Biochemist: Which surface of the target does this antibody Fv cover? The target is the peptidase subunit of the ATP-dependent protease HslVU (ClpYQ) from Pseudomonadota.

Target sequence: MTVIAWDGRTLAADKRSINSGLARTVTKIYRVGDSVVAIAGNLDQGLLMVEWVRNGCNPETFPGSQRDKDDWATVVVADANGVRSYERTPYPIAVEDKFWAAGSGRDFALAAMHLGKSAIEAVQVACVFQSDCGNGCDSYEI

Starting design: VH: QVQLVQSGAEVKKPGASVKVSCKAFGYTFTYHAIHWVRQAPGQGLEWVGWIRPSNGRTRYAQKFQGRVTMTRDTSISTAYMELSRLRSDDTAVYYCARPPNPGITTLDSWGQGTMVTVSS VL: DIQMTQSPSSVSASVGDRVTIACQASQYIDNGVNWYQQRPGKAPQLLIYAAGNLTSGVPSRFSGSGSGTDFTLTINSLQPEDFATYYCQQYDELPRTFGGGTKLEIK

Predicted structure:
């Protein structure tokens, strides 16, 4: 499970992955050329989508997932054009909000940013309270 | 049809400033970055930086940091690049360019270029 | 910064010839290269993205290949409109950097 936070300048994510009860430290946010890409959900699918973003987001090469499988990811892309969210299709939803969050820790991150905290601080708050978020915070400025 | 139209040629003396404009047509201006790229006579292309029109955030190549300022006016869909303390080696054609959205890896639309000549 | 070394700096060729232009990155950039064509007095135009993908409307005689540090642009049957300058450009990290250009001239 994951927390991703966007504060208008910085994209940040936690570093906890839980598989079969085992918690591990992983990277969920990547610099991809001019873009920064963060993953929530299925990390394997998310990594395919990160490579897809590196290759120019061509709809014809989108790494699809099974319709009835829980093997998809939310991938958040932040760059000079703004912030976009991809899920099951190659067509993004633009993030127009001043601050935004995703993943299991999103409510804590949104509350923190509503009170004026940065994306990094918002991830840190979520990591205190959301049991499946933690193990540190990675971030990039846009 | 996407179009970027730039201001006309400028002749400046060393130490002066220049401000080049880039007016966007045929798309939602705030959805795409504006990049600036320059080309000295007989030389290759050099990336200067970008501006995000929706919020005015910028990134500059380190060699221009402190001398370049990129701004925009969203009410007239226009981006600006100002370069200060001009030197003779700033003589170049200055292009604005736009990436697609989504898929920002390319610069798929370019302005016609603005020649800036710096001479004493 | 990533340096892009492009060769040759110029090529003389005839209509119908096959031409190959090389570009080398100073570090591993996977497929993070675009190719642009620039006609005299005009702005650059995108030909190839992500090392090998043709932009919509670009003739199939253009192709790109490479991965890692070594990339090529190939033109398989030169047409009169292909005589221009060609630039590679990396987008793996900021600042975006361009090769020095290859001028393709009529023989």
């Amino acid at each position: 499970m994951t927390v991703i936070a966007w504060d208008g300048r910085t994209l940040a994510a936690d570093k906890r992955s839980i598989n079969s009860g085992l918690a591990r430290t992983v990277t969920k946010i990547y610099r991809v050329g001019d873009s920064v890409v963060a993953i929530a959900g299925n990390l394997d699918q998310g990594l395919l989508m990160v490579e897809w973003v590196r290759n120019g987001c061509n709809p014809e090469t989108f790494p699809g997932s099974q319709r009835d499988k829980d093997d998809w990811a939310t991938v958040v892309v932040a760059d000079a054009n703004g912030v976009r969210s991809y899920e099951r299709t190659p067509y993004p939803i633009a993030v127009e909000d001043k601050f935004w969050a995703a993943g299991s820790g999103r409510d804590f991150a949104l509350a923190a940013m509503h009170l004026g905290k940065s994306a990094i601080e918002a991830v840190q708050v979520a990591c205190v309270f959301q049991s499946d978020c933690g193990n540190g915070c990675d971030s990039y400025e846009i | 049809q996407v179009q970027l139209v730039q201001s006309g040629a400028e002749v400046k003396k060393p130490g002066a400033s220049v401000k080049v404009s880039c007016k966007a047509f045929g798309y939602t201006f705030t959805y795409h970055a504006i990049h600036w790229v320059r080309q000295a006579p007989g030389q290759g292309l050099e990336w200067v930086g970008w501006i995000r029109p929706s919020n005015g955030r910028t990134r500059y190549a380190q060699k221009f940091q402190g001398r370049v300022t990129m701004t925009r006016d969203t009410s007239i869909s226009t981006a600006y690049m100002e370069l200060s303390r001009l030197r003779s080696d700033d003589t170049a054609v200055y292009y604005c360019a736009r990436p697609p959205n989504p898929g920002i890896t390319t610069l798929d639309s370019w302005g016609q270029g603005t020649m800036v000549t710096v001479s004493s | 910064d990533i340096q892009m070394t492009q060769s040759p700096s110029s090529v003389s060729a005839s209509v119908g010839d096959r031409v190959t232009i090389a570009c080398q990155a100073s570090q591993y950039i996977d497929n993070g290269v675009n190719w642009y064509q620039q006609r005299p007095g005009k702005a650059p135009q995108l030909l190839i993205y992500a090392a090998g993908n043709l932009t919509s409307g670009v003739p199939s005689r253009f192709s790109g290949s490479g991965s890692g540090t070594d990339f090529t642009l190939t033109i398989n049957s030169l047409q009169p409109e292909d005589f221009a300058t060609y630039y590679c450009q990396q987008y793996d990290e900021l600042p975006r950097t361009f090769g020095g250009g290859t001028k393709l001239e009529i023989k």

Structural biologist: It covers the target's loop from D79 to G82, the turn at G33 and D34, the end of a helix at R54 and N55, and the C-terminal I142. All structures and shifts in binding here come from computation, not experiment. Numbering is sequential along each chain, and antibody residues carry VH or VL.

Biochemist: With the starting design as the reference, what does VL A50N do?

Structural biologist: It ranks far lower. The alanine, in CDR-L2, rests against target N55, whereas the variant has no reliable placement on the target. A larger, polar side chain may fit poorly against this helix end.

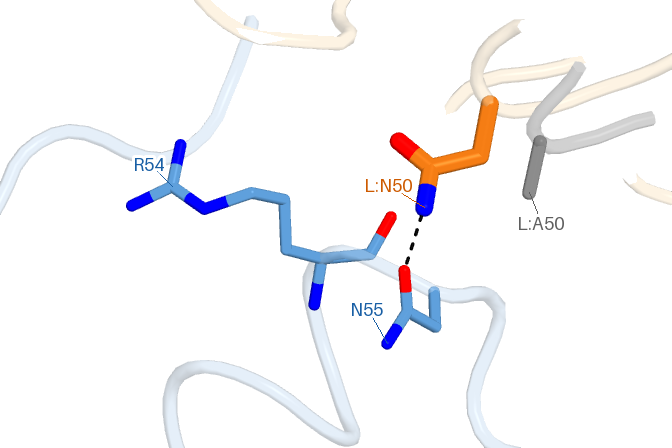
VL A50N beside target R54 and N55, with the old side chain gray, the new one orange and target residues blue. These views use one predicted model apiece and draw its polar contacts as dashes; the text counts only contacts that most of the models share.

Biochemist: And VH R52W, in CDR-H2?

Structural biologist: The modelled interaction gets much weaker. The arginine hydrogen-bonds to the backbone of target D79 and A80 and lies against A80 and G82. No convincing complex emerges with tryptophan, whose rigid ring probably cannot reproduce those bonds.

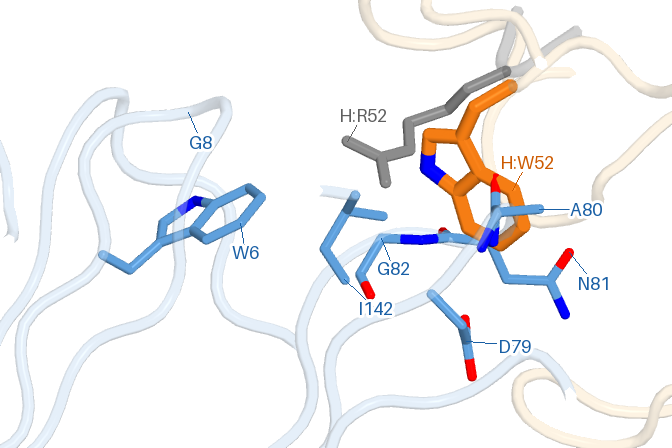
VH R52W laid onto the reference pose, near target W6, G8, D79 to G82 and I142.

Biochemist: What about a smaller residue there, VH R52V?

Structural biologist: That also scores far below the reference, and its position on the target is uncertain. Valine's side chain has neither arginine's reach nor its hydrogen-bond donors, so excess bulk alone seems unlikely to explain both results.

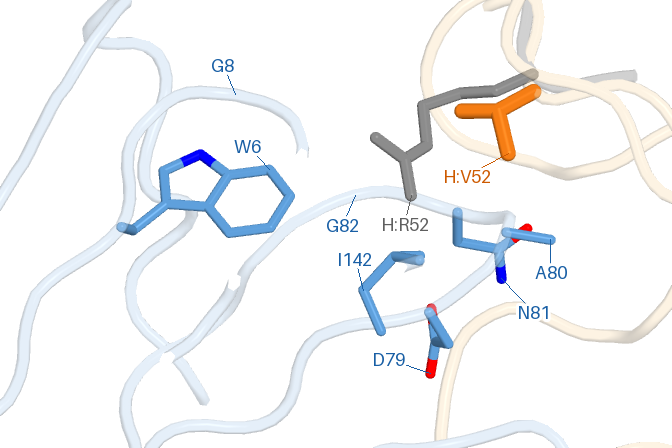
VH R52V laid onto the reference pose, near target W6, G8, D79 to G82 and I142.

Biochemist: How does VH A33W fare in CDR-H1?

Structural biologist: It ranks far worse. The alanine sits against target A80 while its backbone bonds to N81. The variant finds no dependable pose, and I infer that this close approach leaves no room for an indole ring.

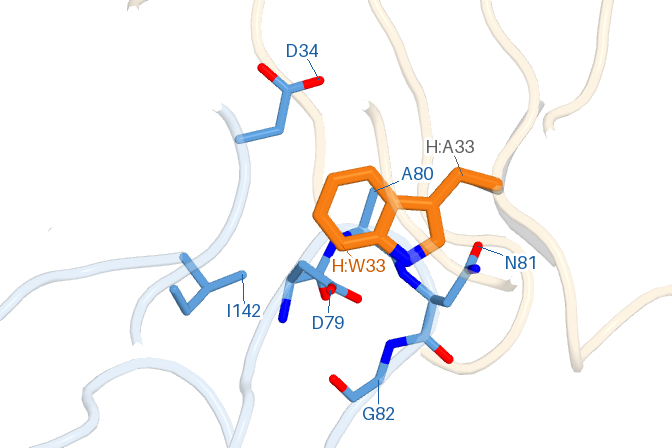
VH A33W superimposed on the reference pose, with target D34, D79 to G82 and I142.

Biochemist: What happens with VH G103T/I104Y together with VL D92Y?

Structural biologist: The modelled interface deteriorates sharply. In the reference, VH G103 grazes target G56 and C57, and VH I104 contacts target D34, D79 and N81. VL D92, in CDR-L3, has a salt bridge to target R54 and a backbone bond to G33. The variant cannot be placed reliably. Added bulk or lost charge could be responsible, but no mutation can be singled out.

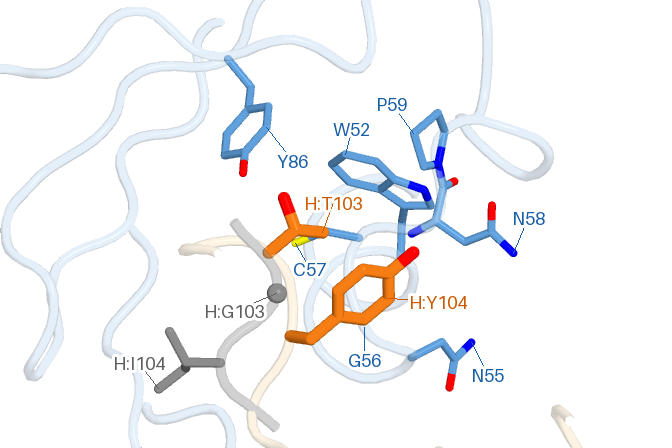
VH G103T/I104Y laid onto the reference pose, near target W52, N55 to P59 and Y86.

Biochemist: What does VH P99Q do in CDR-H3?

Structural biologist: The modelled interaction gets much stronger, and this becomes the reference. Proline only brushes target N81. Glutamine lies against it, bonds to it through the backbone and adds a hydrogen bond to target D79, so a flexible, polar residue appears to suit this loop. Nearby, VH R52 gains contacts with target G8 and N81 but stops packing against A80, VH I104 shifts from target D34 to G56, and VH N101 leaves target N81.

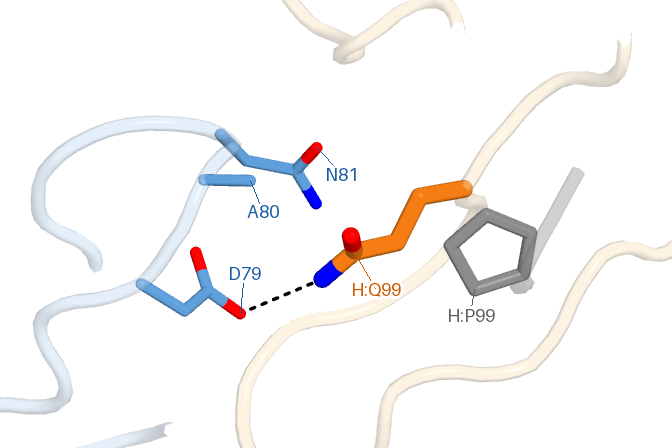
VH P99Q with target D79, A80 and N81.

Biochemist: On that background, how does VL G32F rank?

Structural biologist: Higher, and it is carried forward. The CDR-L1 glycine has no consistent contact, while phenylalanine lies against target V32, G33 and R54, plausibly filling vacant space. VL D92 also gains a backbone bond with target D34, although VL N31 loses its bond to the backbone of target R54.

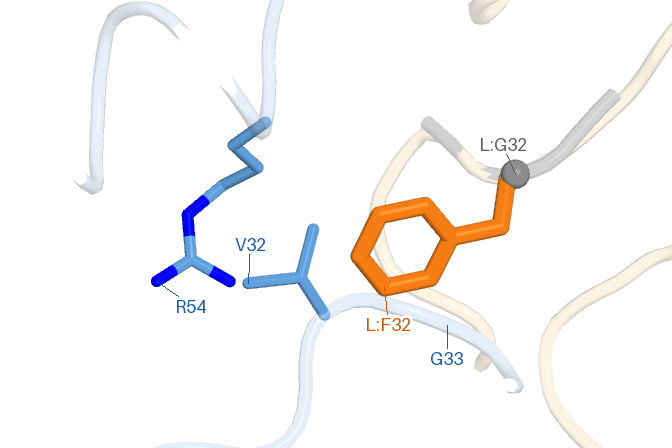
VL G32F with target V32, G33 and R54.

Biochemist: And VH P102Y combined with VL Y91S/L94Y?

Structural biologist: It ranks about level, so the reference stays. VH P102 contacts target R84 and Y86, whereas the tyrosine merely skims G56 and C57. In CDR-L3, VL S91 keeps the backbone bond with target D34, and VL Y94 touches D34 as leucine does. Those preserved contacts may be why little changes.

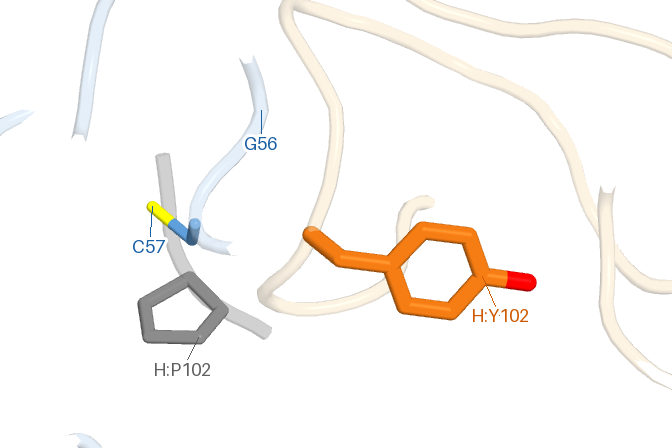
VH P102Y near target G56 and C57, with the reference laid onto the new pose.

Biochemist: What about VH N101F?

Structural biologist: The modelled interaction is essentially unchanged, and the mutation is not kept. Asparagine touches and hydrogen-bonds to target R84. Phenylalanine gives up the bond and spreads over R84, P92 and A94, while VH P102 loses contact with target Y86. The gains and losses may cancel.

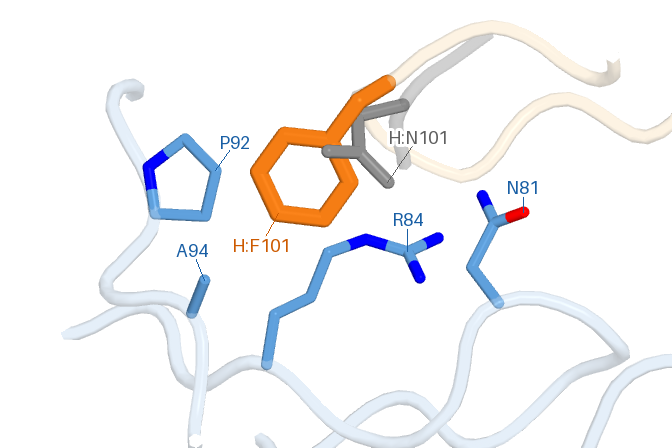
VH N101F with target N81, R84, P92 and A94.

Biochemist: And VH P102Y by itself?

Structural biologist: It scores alongside the reference, which stays. Proline's contacts with target R84 and Y86 go, and tyrosine finds no lasting partner. VH Y31 loses its backbone bond to target R84 and VH I104 leaves target G56, but a new backbone bond between VH G103 and G56 perhaps compensates.

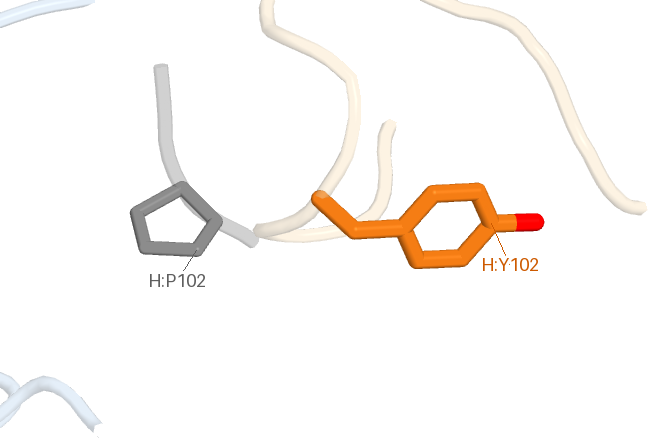
VH P102Y, with the reference laid onto the new pose and no target residue near enough to draw.

Biochemist: How does VH W50M do in CDR-H2?

Structural biologist: It ranks much lower. Tryptophan lies against target A80 and I142, and methionine yields no trustworthy complex. Both are hydrophobic, which suggests that this patch needs the broad, rigid ring as well.

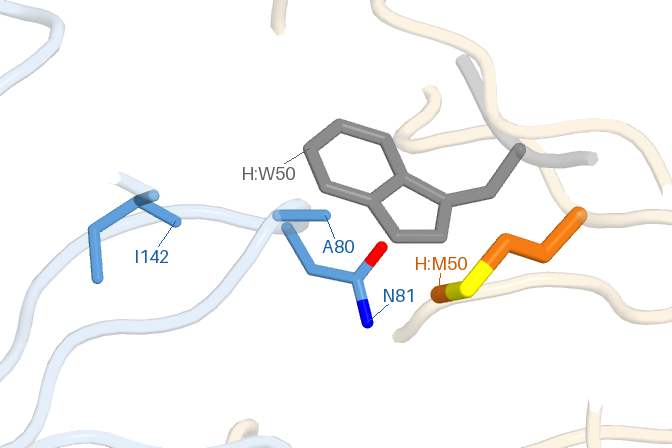
VH W50M with target A80, N81 and I142.

Biochemist: What comes of VH R52K?

Structural biologist: The modelled interface deteriorates greatly. In this reference, arginine contacts target W6, N81 and G82 and bonds to the backbone of G8, D79 and A80. Lysine retains only the packing against N81 and G82, and VH N55 also loses its bond to target G8. Together with the tryptophan and valine trials, this points to arginine's forked hydrogen-bond donor, since positive charge alone does not substitute.

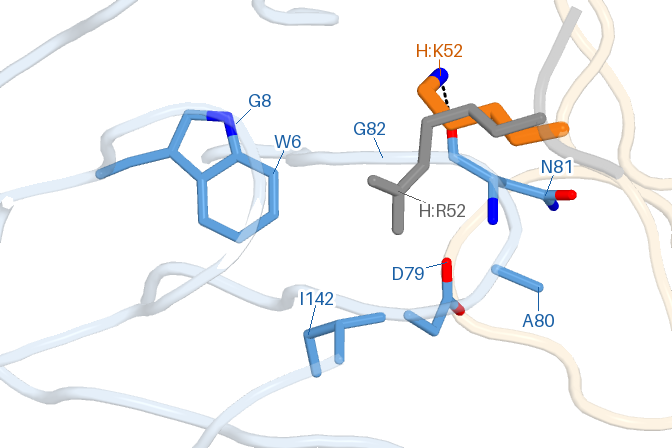
VH R52K with target W6, G8, D79 to G82 and I142.

Biochemist: What about VH P100D/N101F/P102Y?

Structural biologist: The modelled interface improves, making this the reference. VH D100 keeps proline's backbone bond to target N81. VH F101 lies against target R84 and A94 and bonds to R84 through its backbone, while VH Y102 trades proline's contacts for target P92. VH G103 gains a backbone bond to target R84 as VH Y31 loses one. Each aromatic mutation is neutral alone, so replacing both prolines may let the loop settle differently. VH P100D is never tried separately, so the credit stays with the set.

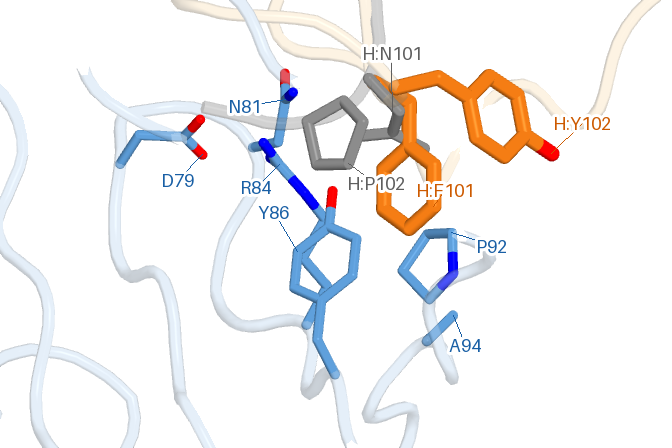
VH N101F/P102Y with target D79, N81, R84, Y86, P92 and A94.

Biochemist: How does VL N53H compare?

Structural biologist: It ranks about the same and is not adopted. The CDR-L2 asparagine bonds to the backbone of target N55, which histidine hardly reaches. That bond apparently contributes little.

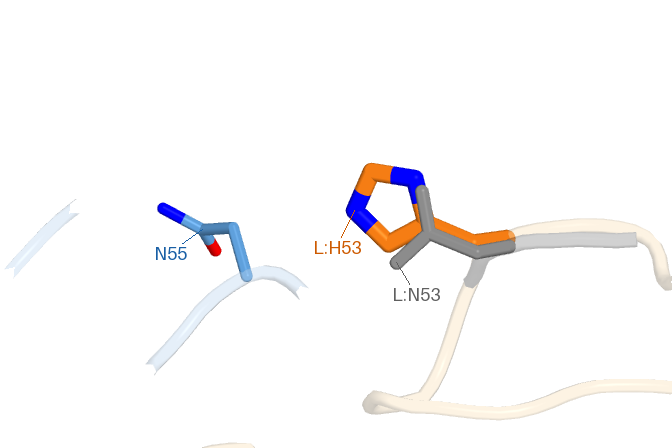
VL N53H beside target N55.

Biochemist: And VL Y91W?

Structural biologist: The modelled interaction holds steady, as does the reference. Tryptophan keeps tyrosine's backbone bond with target D34 and adds contact with V32 and G33. The contacts do not explain why the extra packing brings no gain.

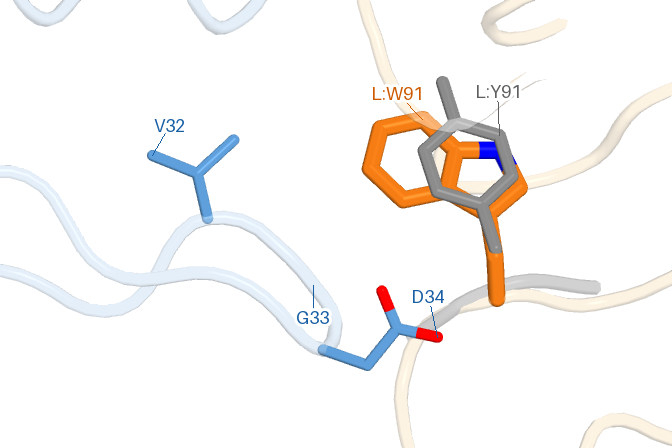
VL Y91W with target V32, G33 and D34.

Biochemist: What does VH S54T do?

Structural biologist: It scores level with the reference and is left out. Neither serine nor threonine makes a persistent target contact at this CDR-H2 position, which is probably why.

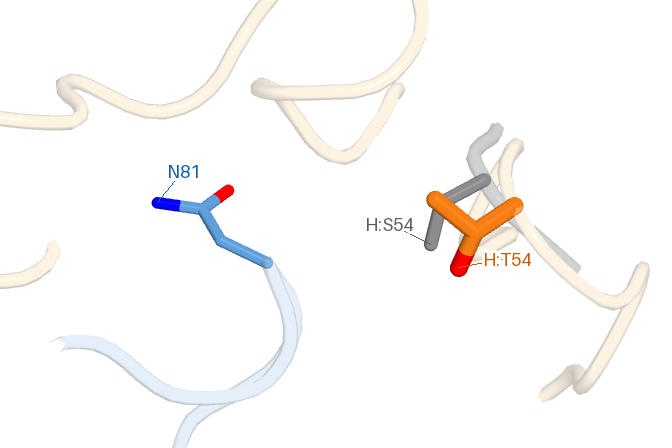
VH S54T with target N81.

Biochemist: Which design ranks best overall?

Structural biologist: The one carrying VH P99Q/P100D/N101F/P102Y and VL G32F. It ranks far above the start, with a confidently predicted interface.

Its sequence: VH: QVQLVQSGAEVKKPGASVKVSCKAFGYTFTYHAIHWVRQAPGQGLEWVGWIRPSNGRTRYAQKFQGRVTMTRDTSISTAYMELSRLRSDDTAVYYCARQDFYGITTLDSWGQGTMVTVSS VL: DIQMTQSPSSVSASVGDRVTIACQASQYIDNFVNWYQQRPGKAPQLLIYAAGNLTSGVPSRFSGSGSGTDFTLTINSLQPEDFATYYCQQYDELPRTFGGGTKLEIK

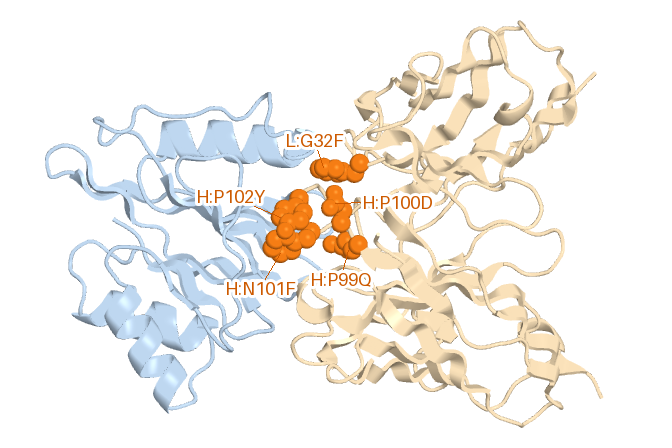
The whole final complex, with the target pale blue, the binder pale orange and side chains that differ from the start as orange spheres.

Biochemist: So what does this target want from a binder?

Structural biologist: The predictions favor a close hold on the target's D79 to G82 loop: arginine at VH 52 for backbone hydrogen bonds, tryptophan at VH 50 against target A80 and I142, a small alanine at VH 33, and glutamine at VH 99 to reach target D79 and N81. Around that core, they favor phenylalanine at VL 32 against target V32, G33 and R54, and VH D100, F101 and Y102 as a set running from target N81 toward R84, P92 and A94.

VH 54, VL 53 and VL 91 tolerate the replacements tried, without benefit. The predictions argue against tryptophan at VH 33, asparagine at VL 50 and the combination of VH G103T/I104Y with VL D92Y. They also disfavor replacing VH R52 or VH W50 with a residue that merely shares its charge or hydrophobicity.